# Nanobody recognition of a Synechococcus Hfq-related protein

The target is an Hfq-related RNA-binding protein from an unclassified Synechococcus.

Target sequence: MTYRFSLADRAVVTDFNTGIPSVRRLQKVIKDRETLEVKLNTGDVFVGQLRWQDPDCLCLADTEGRESLLWRSAIAFIKVRPQS

Starting nanobody, numbered sequentially along the chain: EVQLVESGGGLVQPGGSLRLSCAASGRTLSNYYMAWFRQAPGQEREFVAGISPDGDTTLYADSVRGRFTNSRDNSKNTLYLQMNSLRAEDTAVYYCAAFNPILLSRISDRSFYDYWGQGTLVTVSS

Modelled complex:
Amino acid sequence: MTYRFSLADRAVVTDFNTGIPSVRRLQKVIKDRETLEVKLNTGDVFVGQLRWQDPDCLCLADTEGRESLLWRSAIAFIKVRPQS
Amino acid sequence: EVQLVESGGGLVQPGGSLRLSCAASGRTLSNYYMAWFRQAPGQEREFVAGISPDGDTTLYADSVRGRFTNSRDNSKNTLYLQMNSLRAEDTAVYYCAAFNPILLSRISDRSFYDYWGQGTLVTVSS
């Protein structure tokens, strides 16, 4: 009667609340392949598609499969650009 | 084919103002990010100001913030740069550029811009 969860698996499950409205909106962005405009606290503005998210990061990727992780704490704001 | 044509450059005294225009043709650019870059003699082309497709996000180089205003009129397919309080170091050829963000892009990075104008010369001299 032994059941174990890895500490990493439980930490990921317990840390990410997918019921939060901002997370749910970004889940829709991923599903609908909408474009994000992301302004960082540095003042830089990046534009791209959101591939996935976790508790700390947003992952934007280019068509070559290279990924950039944007830390949520470094983001000043996000705008969702509608597909035309 | 998309063409960008800048106008409004000229000779102006320090402290003066100019308004640059960039008329786009061949395609409506209302879904495009647009920007102004400039190149002084012996220098690399540098970012001046960028603007989102709907005009509600703007980004400025530190050297021009507070003095220059980037705007666009999508009904006229035209980008504008209002340059106030001009200084000698603003002397450069000013280029209009545009891209449609298919890839992950940084709007201040010239390598992401697909379309470029021929440039318009701005000279600030006493």

All structures and effects described here are computed, not measured by experiment.

## The CDR2 and CDR3 loops

In the D54P variant, the binder's predicted hold on the target is stronger. The starting design has no reliable docked position, whereas the variant has one, with Pro54 of CDR2 resting against the target's Arg81. Proline may help by stiffening the loop. This variant becomes the template, the best design so far, on which further mutations are made.

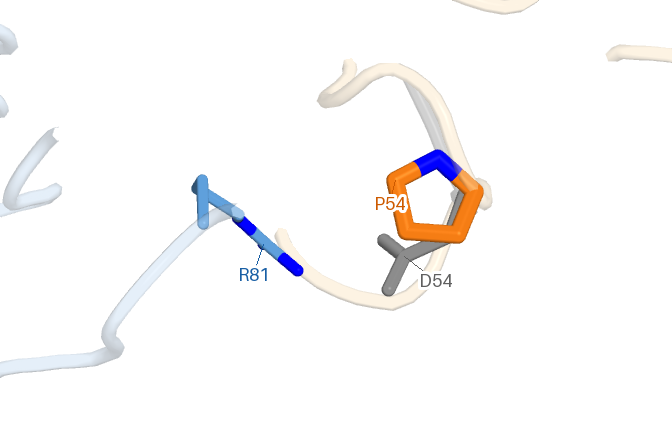
D54P beside the target's Arg81, with the old side chain gray, the new one orange and target residues blue. Here and below, any dashes link polar atoms that lie close in one sampled model; the text goes by what most predictions agree on, which may be fewer bonds.

The R106Y and I107V variant is predicted to bind far worse. In the template's CDR3, Arg106 lies against the target's Asp44 and Phe46 and forms a salt bridge with Asp44, while Ile107 touches Val45 and pairs with its backbone. The variant cannot be placed with confidence. Tyrosine's lack of positive charge is a plausible cause, though this step does not separate the mutations.

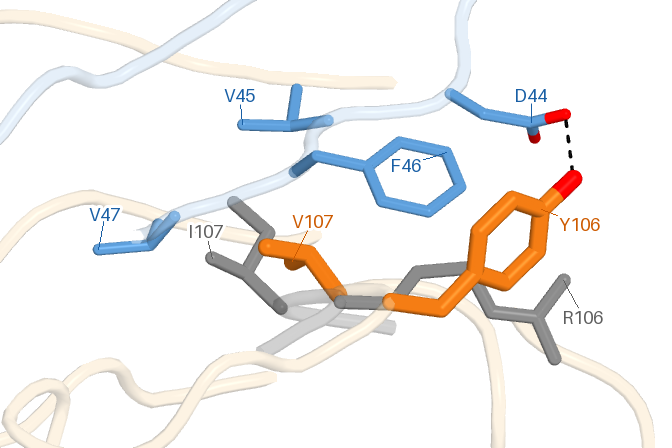
R106Y and I107V with the target's Asp44, Val45, Phe46 and Val47.

Consider S52T, T57V and L104F, which together greatly worsen predicted binding. In CDR2, Ser52 hydrogen-bonds to the target's Arg81, and Thr57 to its Glu37 and Lys79. Leu104 of CDR3 meets the target's Leu60 and Asp62. Valine lacks threonine's hydroxyl and phenylalanine needs more room than leucine, so either might explain why no dependable complex forms.

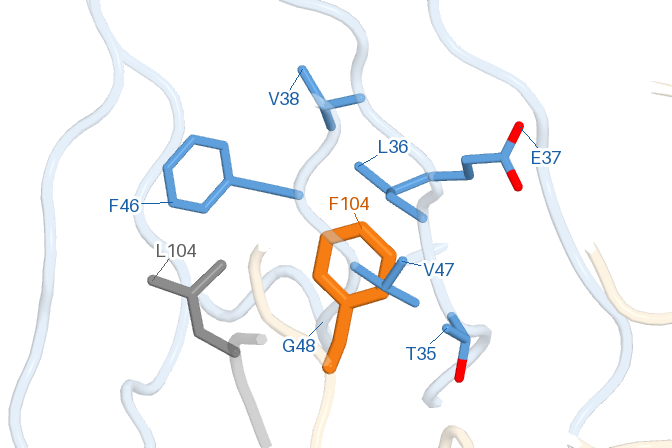
L104F, overlaid on the template's pose, near the target's Leu36, Phe46 and Val47.

When introduced into this binder, D56S, L103K and L104D severely impair modelled binding. Asp56 of CDR2 forms salt bridges with the target's Lys79 and Arg81, which serine cannot do. The CDR3 mutations put charges where leucines cover the target's Leu60, Asp62 and Thr63. Any of these changes could cost the variant its defined position.

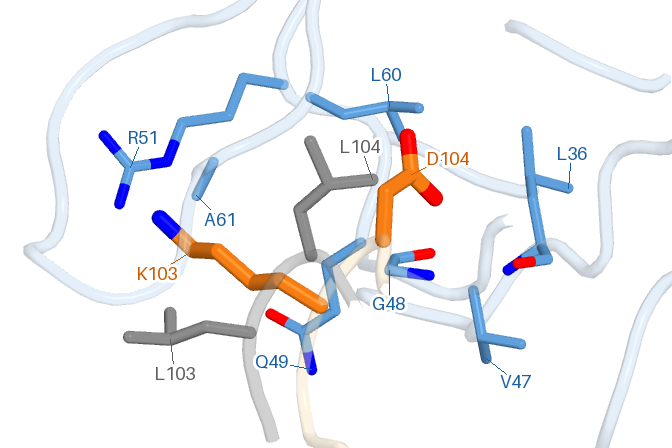
L104D and L103K, overlaid on the template's pose, near the target's Val47, Leu60 and Ala61.

Given S52W alone, the model expects greatly diminished binding. The small CDR2 serine that hydrogen-bonds to the target's Arg81 gives way to a large indole, and the docking becomes uncertain. This template apparently does not accommodate the exchange. The design carrying only D54P remains in place.

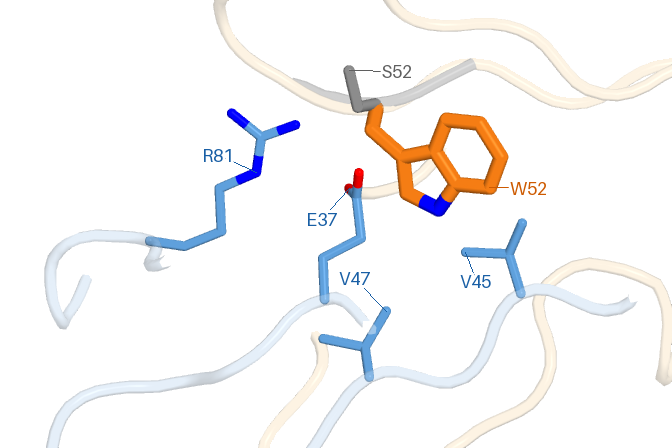
S52W, overlaid on the template's pose, with the target's Glu37, Val45, Val47 and Arg81.

## The target's strand from Asp44 to Val47

Next come R106K and I107V, which give a better binder by prediction. Lys106 keeps arginine's salt bridge to the target's Asp44 and its contact with Phe46. Val107 keeps isoleucine's contact and backbone hydrogen bond with the target's Val45. These unchanged contacts do not explain the gain. Because valine is acceptable here, the earlier loss with R106Y and I107V probably came from tyrosine. Both mutations enter the template.

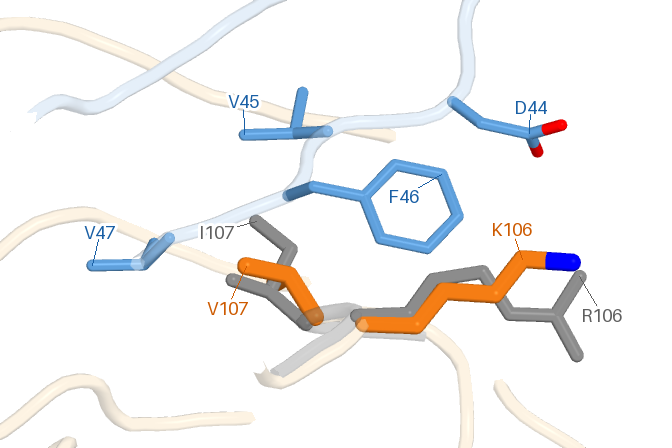
R106K and I107V with the target's Asp44, Val45, Phe46 and Val47.

In the S52W, F99L and L103F variant, the computed hold on the target is stronger. Trp52 gives up serine's hydrogen bond but spreads across the target's Thr35, Glu37, Val47 and Arg81. In CDR3, Leu99 grazes the target's Val47, where phenylalanine had no steady partner, and Phe103 adds Ala61 to leucine's contacts with Asp62 and Thr63.

The surrounding interface shifts too. The binder's Pro101 reaches the target's Thr35, Val107 reaches Val47, and Ile102 pairs with the backbone of Gln49. The binder's Tyr33 loses its hold on the target's Glu37, and Pro54 draws back from Arg81. Since S52W was harmful alone in the earlier template, its effect seems to depend on its neighbors, and no single mutation can take the credit. All three are carried forward.

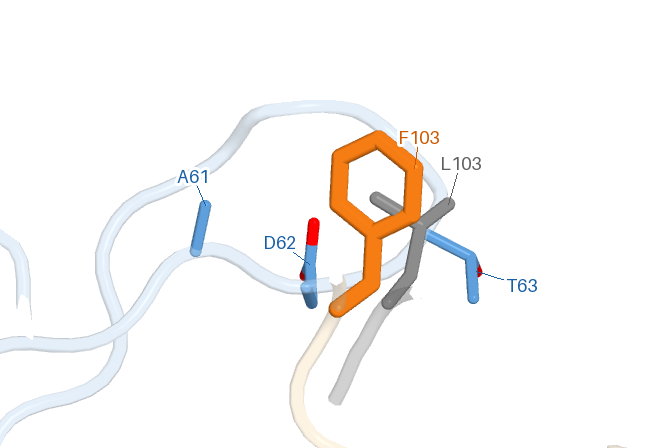
L103F with the target's Ala61, Asp62 and Thr63.

The L104G, V107S and F112V variant probably binds far worse. In the template's CDR3, Leu104 now sits against the target's Phe46 and Leu60 and hydrogen-bonds to the backbone of Ala61. Val107 covers the target's Val45 and Val47, and Phe112 touches Thr63. Each mutation removes nonpolar surface, which may be why the model finds no convincing complex.

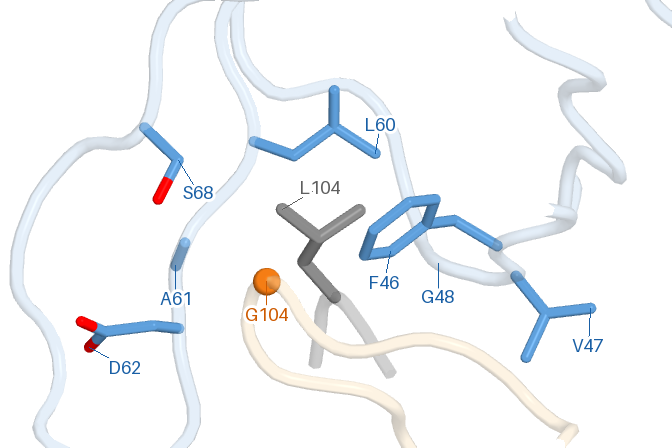
L104G, overlaid on the template's pose, with the target's Phe46, Leu60 and Ala61.

## Around the target's Arg81, Asp62 and Val47

Take P53W, which sharply worsens predicted binding. Pro53 of CDR2 only brushes the target's Arg81, yet its replacement leaves the binder without a settled position. So faint a contact hardly explains the loss. The loop, which still has proline at 54, may adapt poorly to tryptophan.

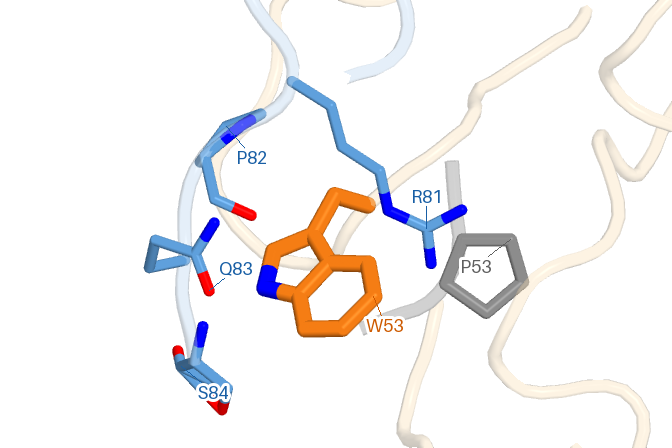
P53W, overlaid on the template's pose, near the target's Arg81, Pro82, Gln83 and Ser84.

Introduced together, P53W and T58I also severely impair modelled binding. Thr58 of CDR2 has no lasting contact with the target in this template, and making it hydrophobic does not restore reliable docking. P53W alone is enough for such a loss, so the step says little about isoleucine.

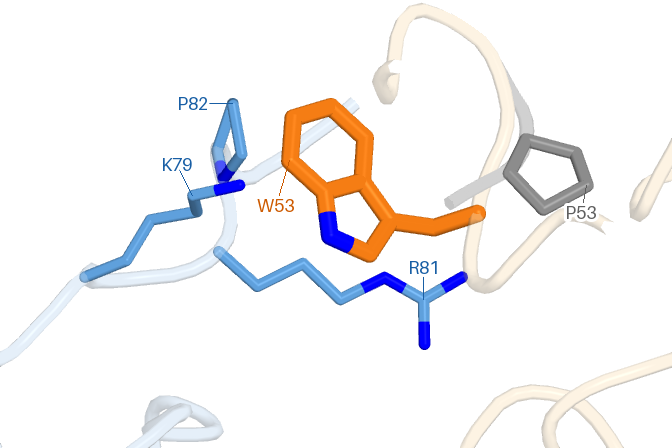
P53W with the target's Lys79, Arg81 and Pro82.

Given F103D and V107I, the model expects much weaker binding. Phe103 of CDR3 covers the target's Ala61, Asp62 and Thr63, and aspartate would replace that ring with a negative charge beside Asp62. Isoleucine at 107 already served against the target's Val45 in earlier templates, making F103D the likelier reason that no clear binding mode emerges.

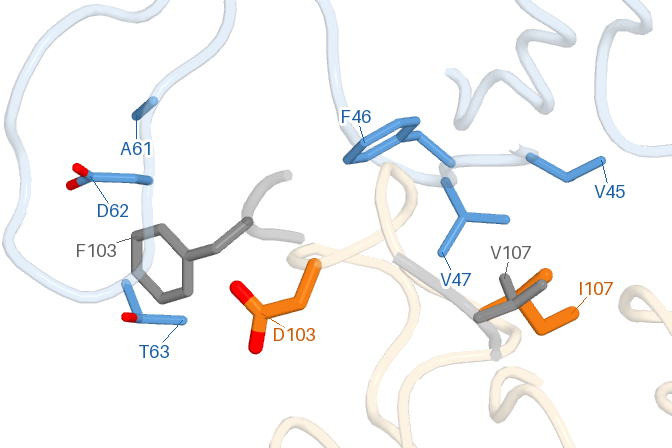
F103D and V107I, overlaid on the template's pose, with the target's Val45 to Val47 and Ala61 to Thr63.

The next mutation, Y33R, yields what is probably a far worse binder. Tyr33 of CDR1 leans on the target's Val47, and with arginine the placement becomes unreliable. A flexible, charged side chain may be a poor substitute for an aromatic ring beside this nonpolar residue, even with the target's Glu37 nearby.

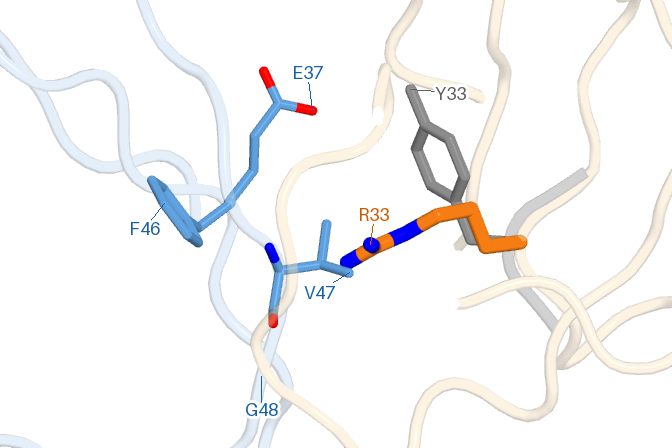
Y33R, overlaid on the template's pose, with the target's Glu37, Phe46 and Val47.

In the S30N and P101V variant, the predicted hold on the target is much weaker. Ser30 of CDR1 has no steady partner, but Pro101 of CDR3 fits against the target's Thr35 and Val47. Valine is also nonpolar, so the loss of a defined complex may reflect proline's role in shaping the loop, although S30N could contribute.

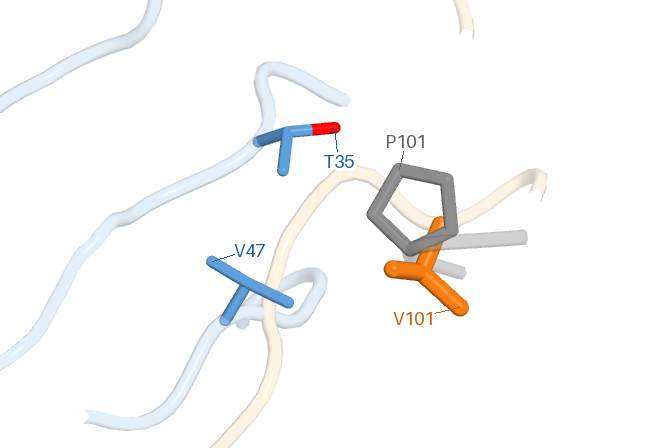
P101V, overlaid on the template's pose, with the target's Thr35 and Val47.

## The nonpolar surface at Val45, Phe46 and Leu60 of the target

The L59F and L104F variant is expected to bind far worse. Leu59 of CDR2 touches the target's Val45, and Leu104 of CDR3 fits against Phe46 and Leu60. With two phenylalanines, the model cannot position the binder reliably. Both sites stay hydrophobic, which suggests that size or shape matters in at least one.

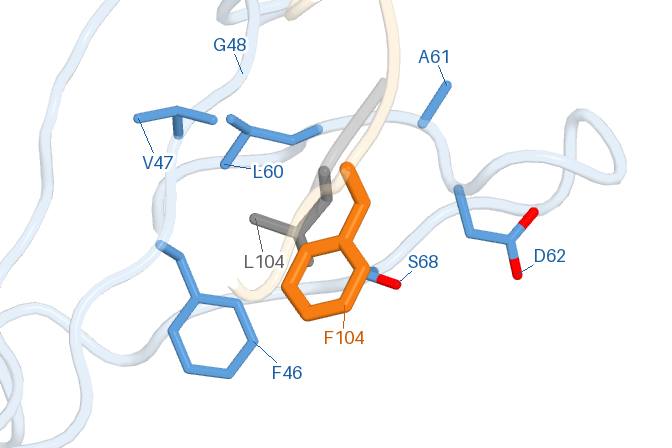
L104F, overlaid on the template's pose, with the target's Phe46, Leu60 and Ala61.

Consider L104V and K106T, which greatly worsen computed binding. Both shorten CDR3 side chains that flank the target's Phe46. Valine may not reach the target's Leu60, and threonine cannot replace lysine's salt bridge to Asp44. No trustworthy complex remains to show which matters more.

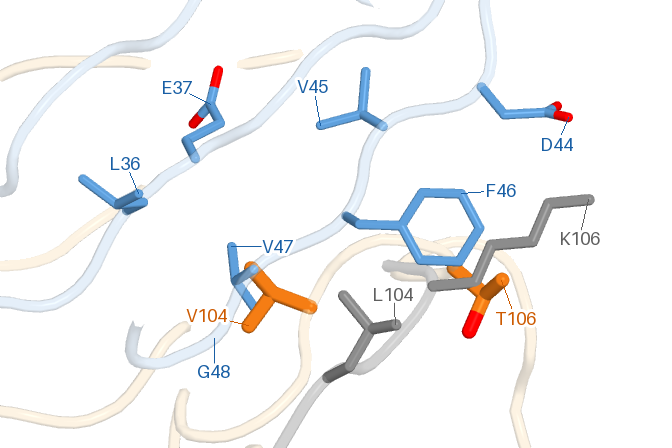
L104V and K106T, overlaid on the template's pose, near the target's Asp44, Val45 and Phe46.

On its own, L59D severely impairs predicted binding. This variant does dock, but the CDR2 leucine's contact with the target's Val45 is gone, and Asp59 lies close to the target's Glu37. Lost nonpolar contact and repulsion between like charges probably both contribute.

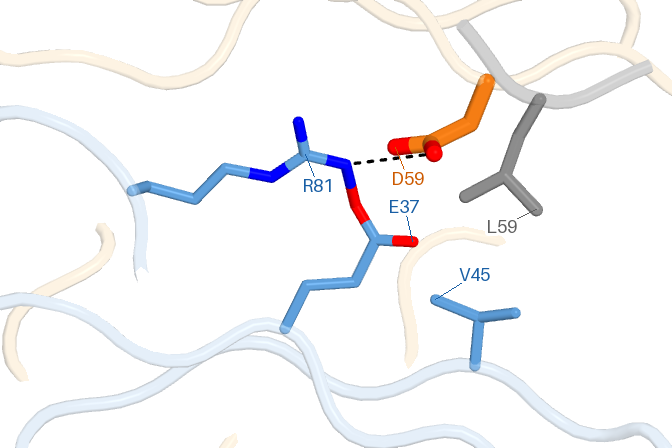
L59D with the target's Glu37, Val45 and Arg81.

Given F103D, K106R and V107I, the model expects greatly diminished binding. The latter two restore the original CDR3 residues, which earlier engaged the target's Asp44, Phe46 and Val45. Docking is still uncertain, and suspicion again falls on replacing the binder's Phe103 with an acid beside the target's Asp62.

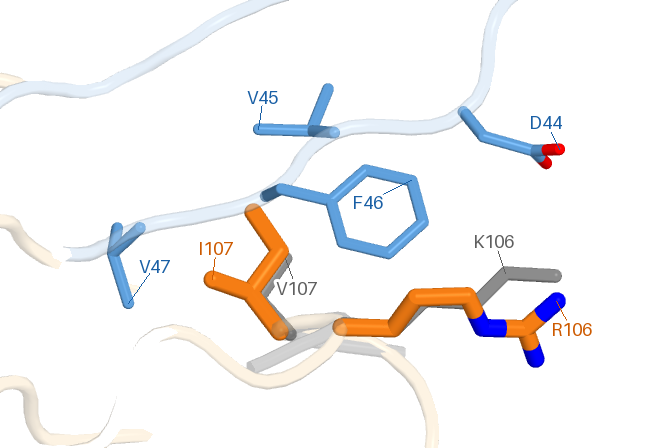
K106R and V107I, overlaid on the template's pose, with the target's Asp44 to Val47.

Next are L99T, I102L and L104V, together probably a far worse binder. In CDR3, Leu99 lightly meets the target's Val47, Ile102 touches Gln49 and pairs with its backbone, and Leu104 contacts Phe46 and Leu60. Even these modest changes leave no well-defined complex. Shortening Leu104 is a plausible cause but is not isolated, and the template stays as it is.

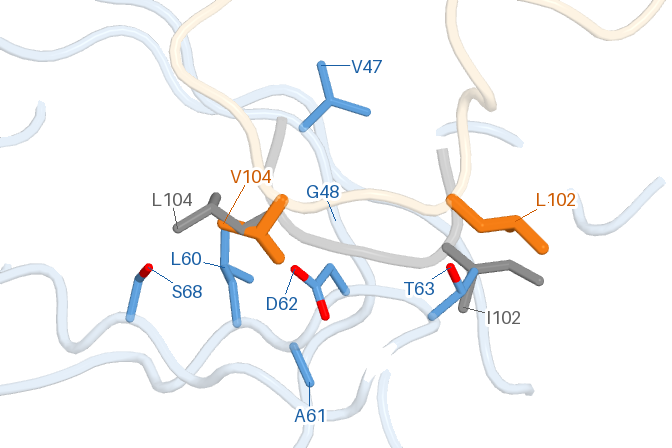
L104V and I102L near the target's Val47, Leu60, Ala61 and Asp62.

## The CDR2 turn

In the P53W and P54G variant, the binder's predicted hold on the target is stronger. Both prolines only skim the target's Arg81, and neither replacement makes a steady contact, so direct interactions do not explain the gain. Since P53W alone was harmful in this same template, glycine probably gives the turn the freedom to accommodate tryptophan. Both mutations are kept.

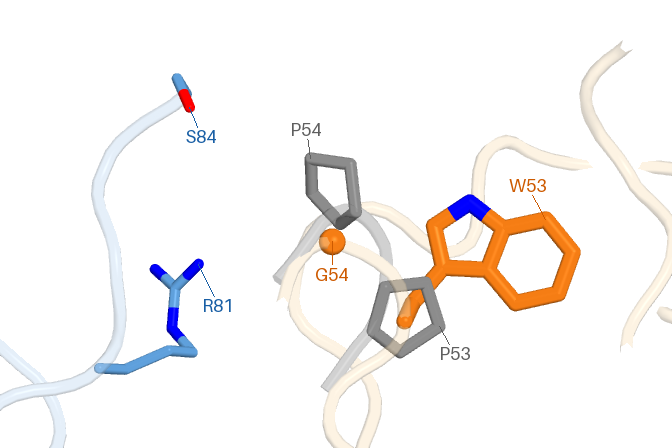
P53W and P54G near the target's Arg81 and Ser84.

This design is the best overall, with a confidently modelled interface and far better predicted binding than the start. It carries S52W, P53W, D54G, F99L, L103F, R106K and I107V.

Final sequence: EVQLVESGGGLVQPGGSLRLSCAASGRTLSNYYMAWFRQAPGQEREFVAGIWWGGDTTLYADSVRGRFTNSRDNSKNTLYLQMNSLRAEDTAVYYCAALNPIFLSKVSDRSFYDYWGQGTLVTVSS

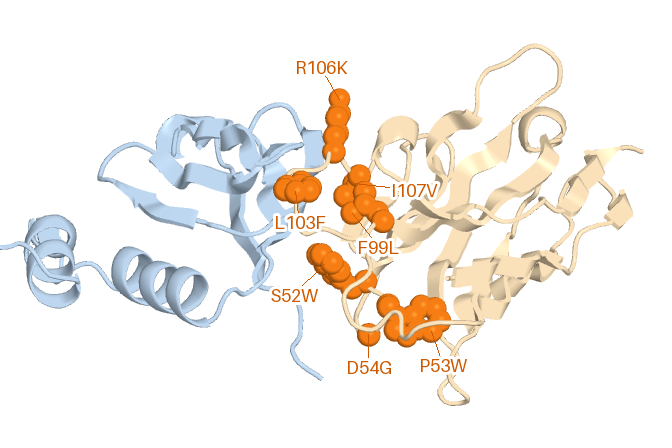
The final complex, with the target pale blue, the binder pale orange and side chains that differ from the start as orange spheres.

## What the target asks of a binder

The predictions favor a CDR3 that runs alongside the target's strands, with backbone hydrogen bonds from Ser105 to the target's Val47, Val107 to Val45, and Leu104 to Ala61. They favor leucine at 104 against the target's Phe46 and Leu60, phenylalanine at 103 over Ala61 to Thr63, and a long positive side chain at 106 for Asp44. The binder's Leu59, Leu99, Pro101 and Val107 supply nonpolar cover for the target's Val45 and Val47.

In the final setting, Trp52 spans the target's Thr35, Val47 and Arg81 and hydrogen-bonds to Glu37, which Thr58 also touches. The backbone of the binder's Ser30 and its Asn31 hydrogen-bond to the target's Arg81.

The predictions disfavor aspartate at 59 and arginine at 33. On the weaker evidence of combined mutations, they also disfavor aspartate at 103, an uncharged residue at 106 and every tested replacement of Leu104. Tryptophan at 52 or 53 is favored only alongside other changes, so each is best judged together with its neighbors.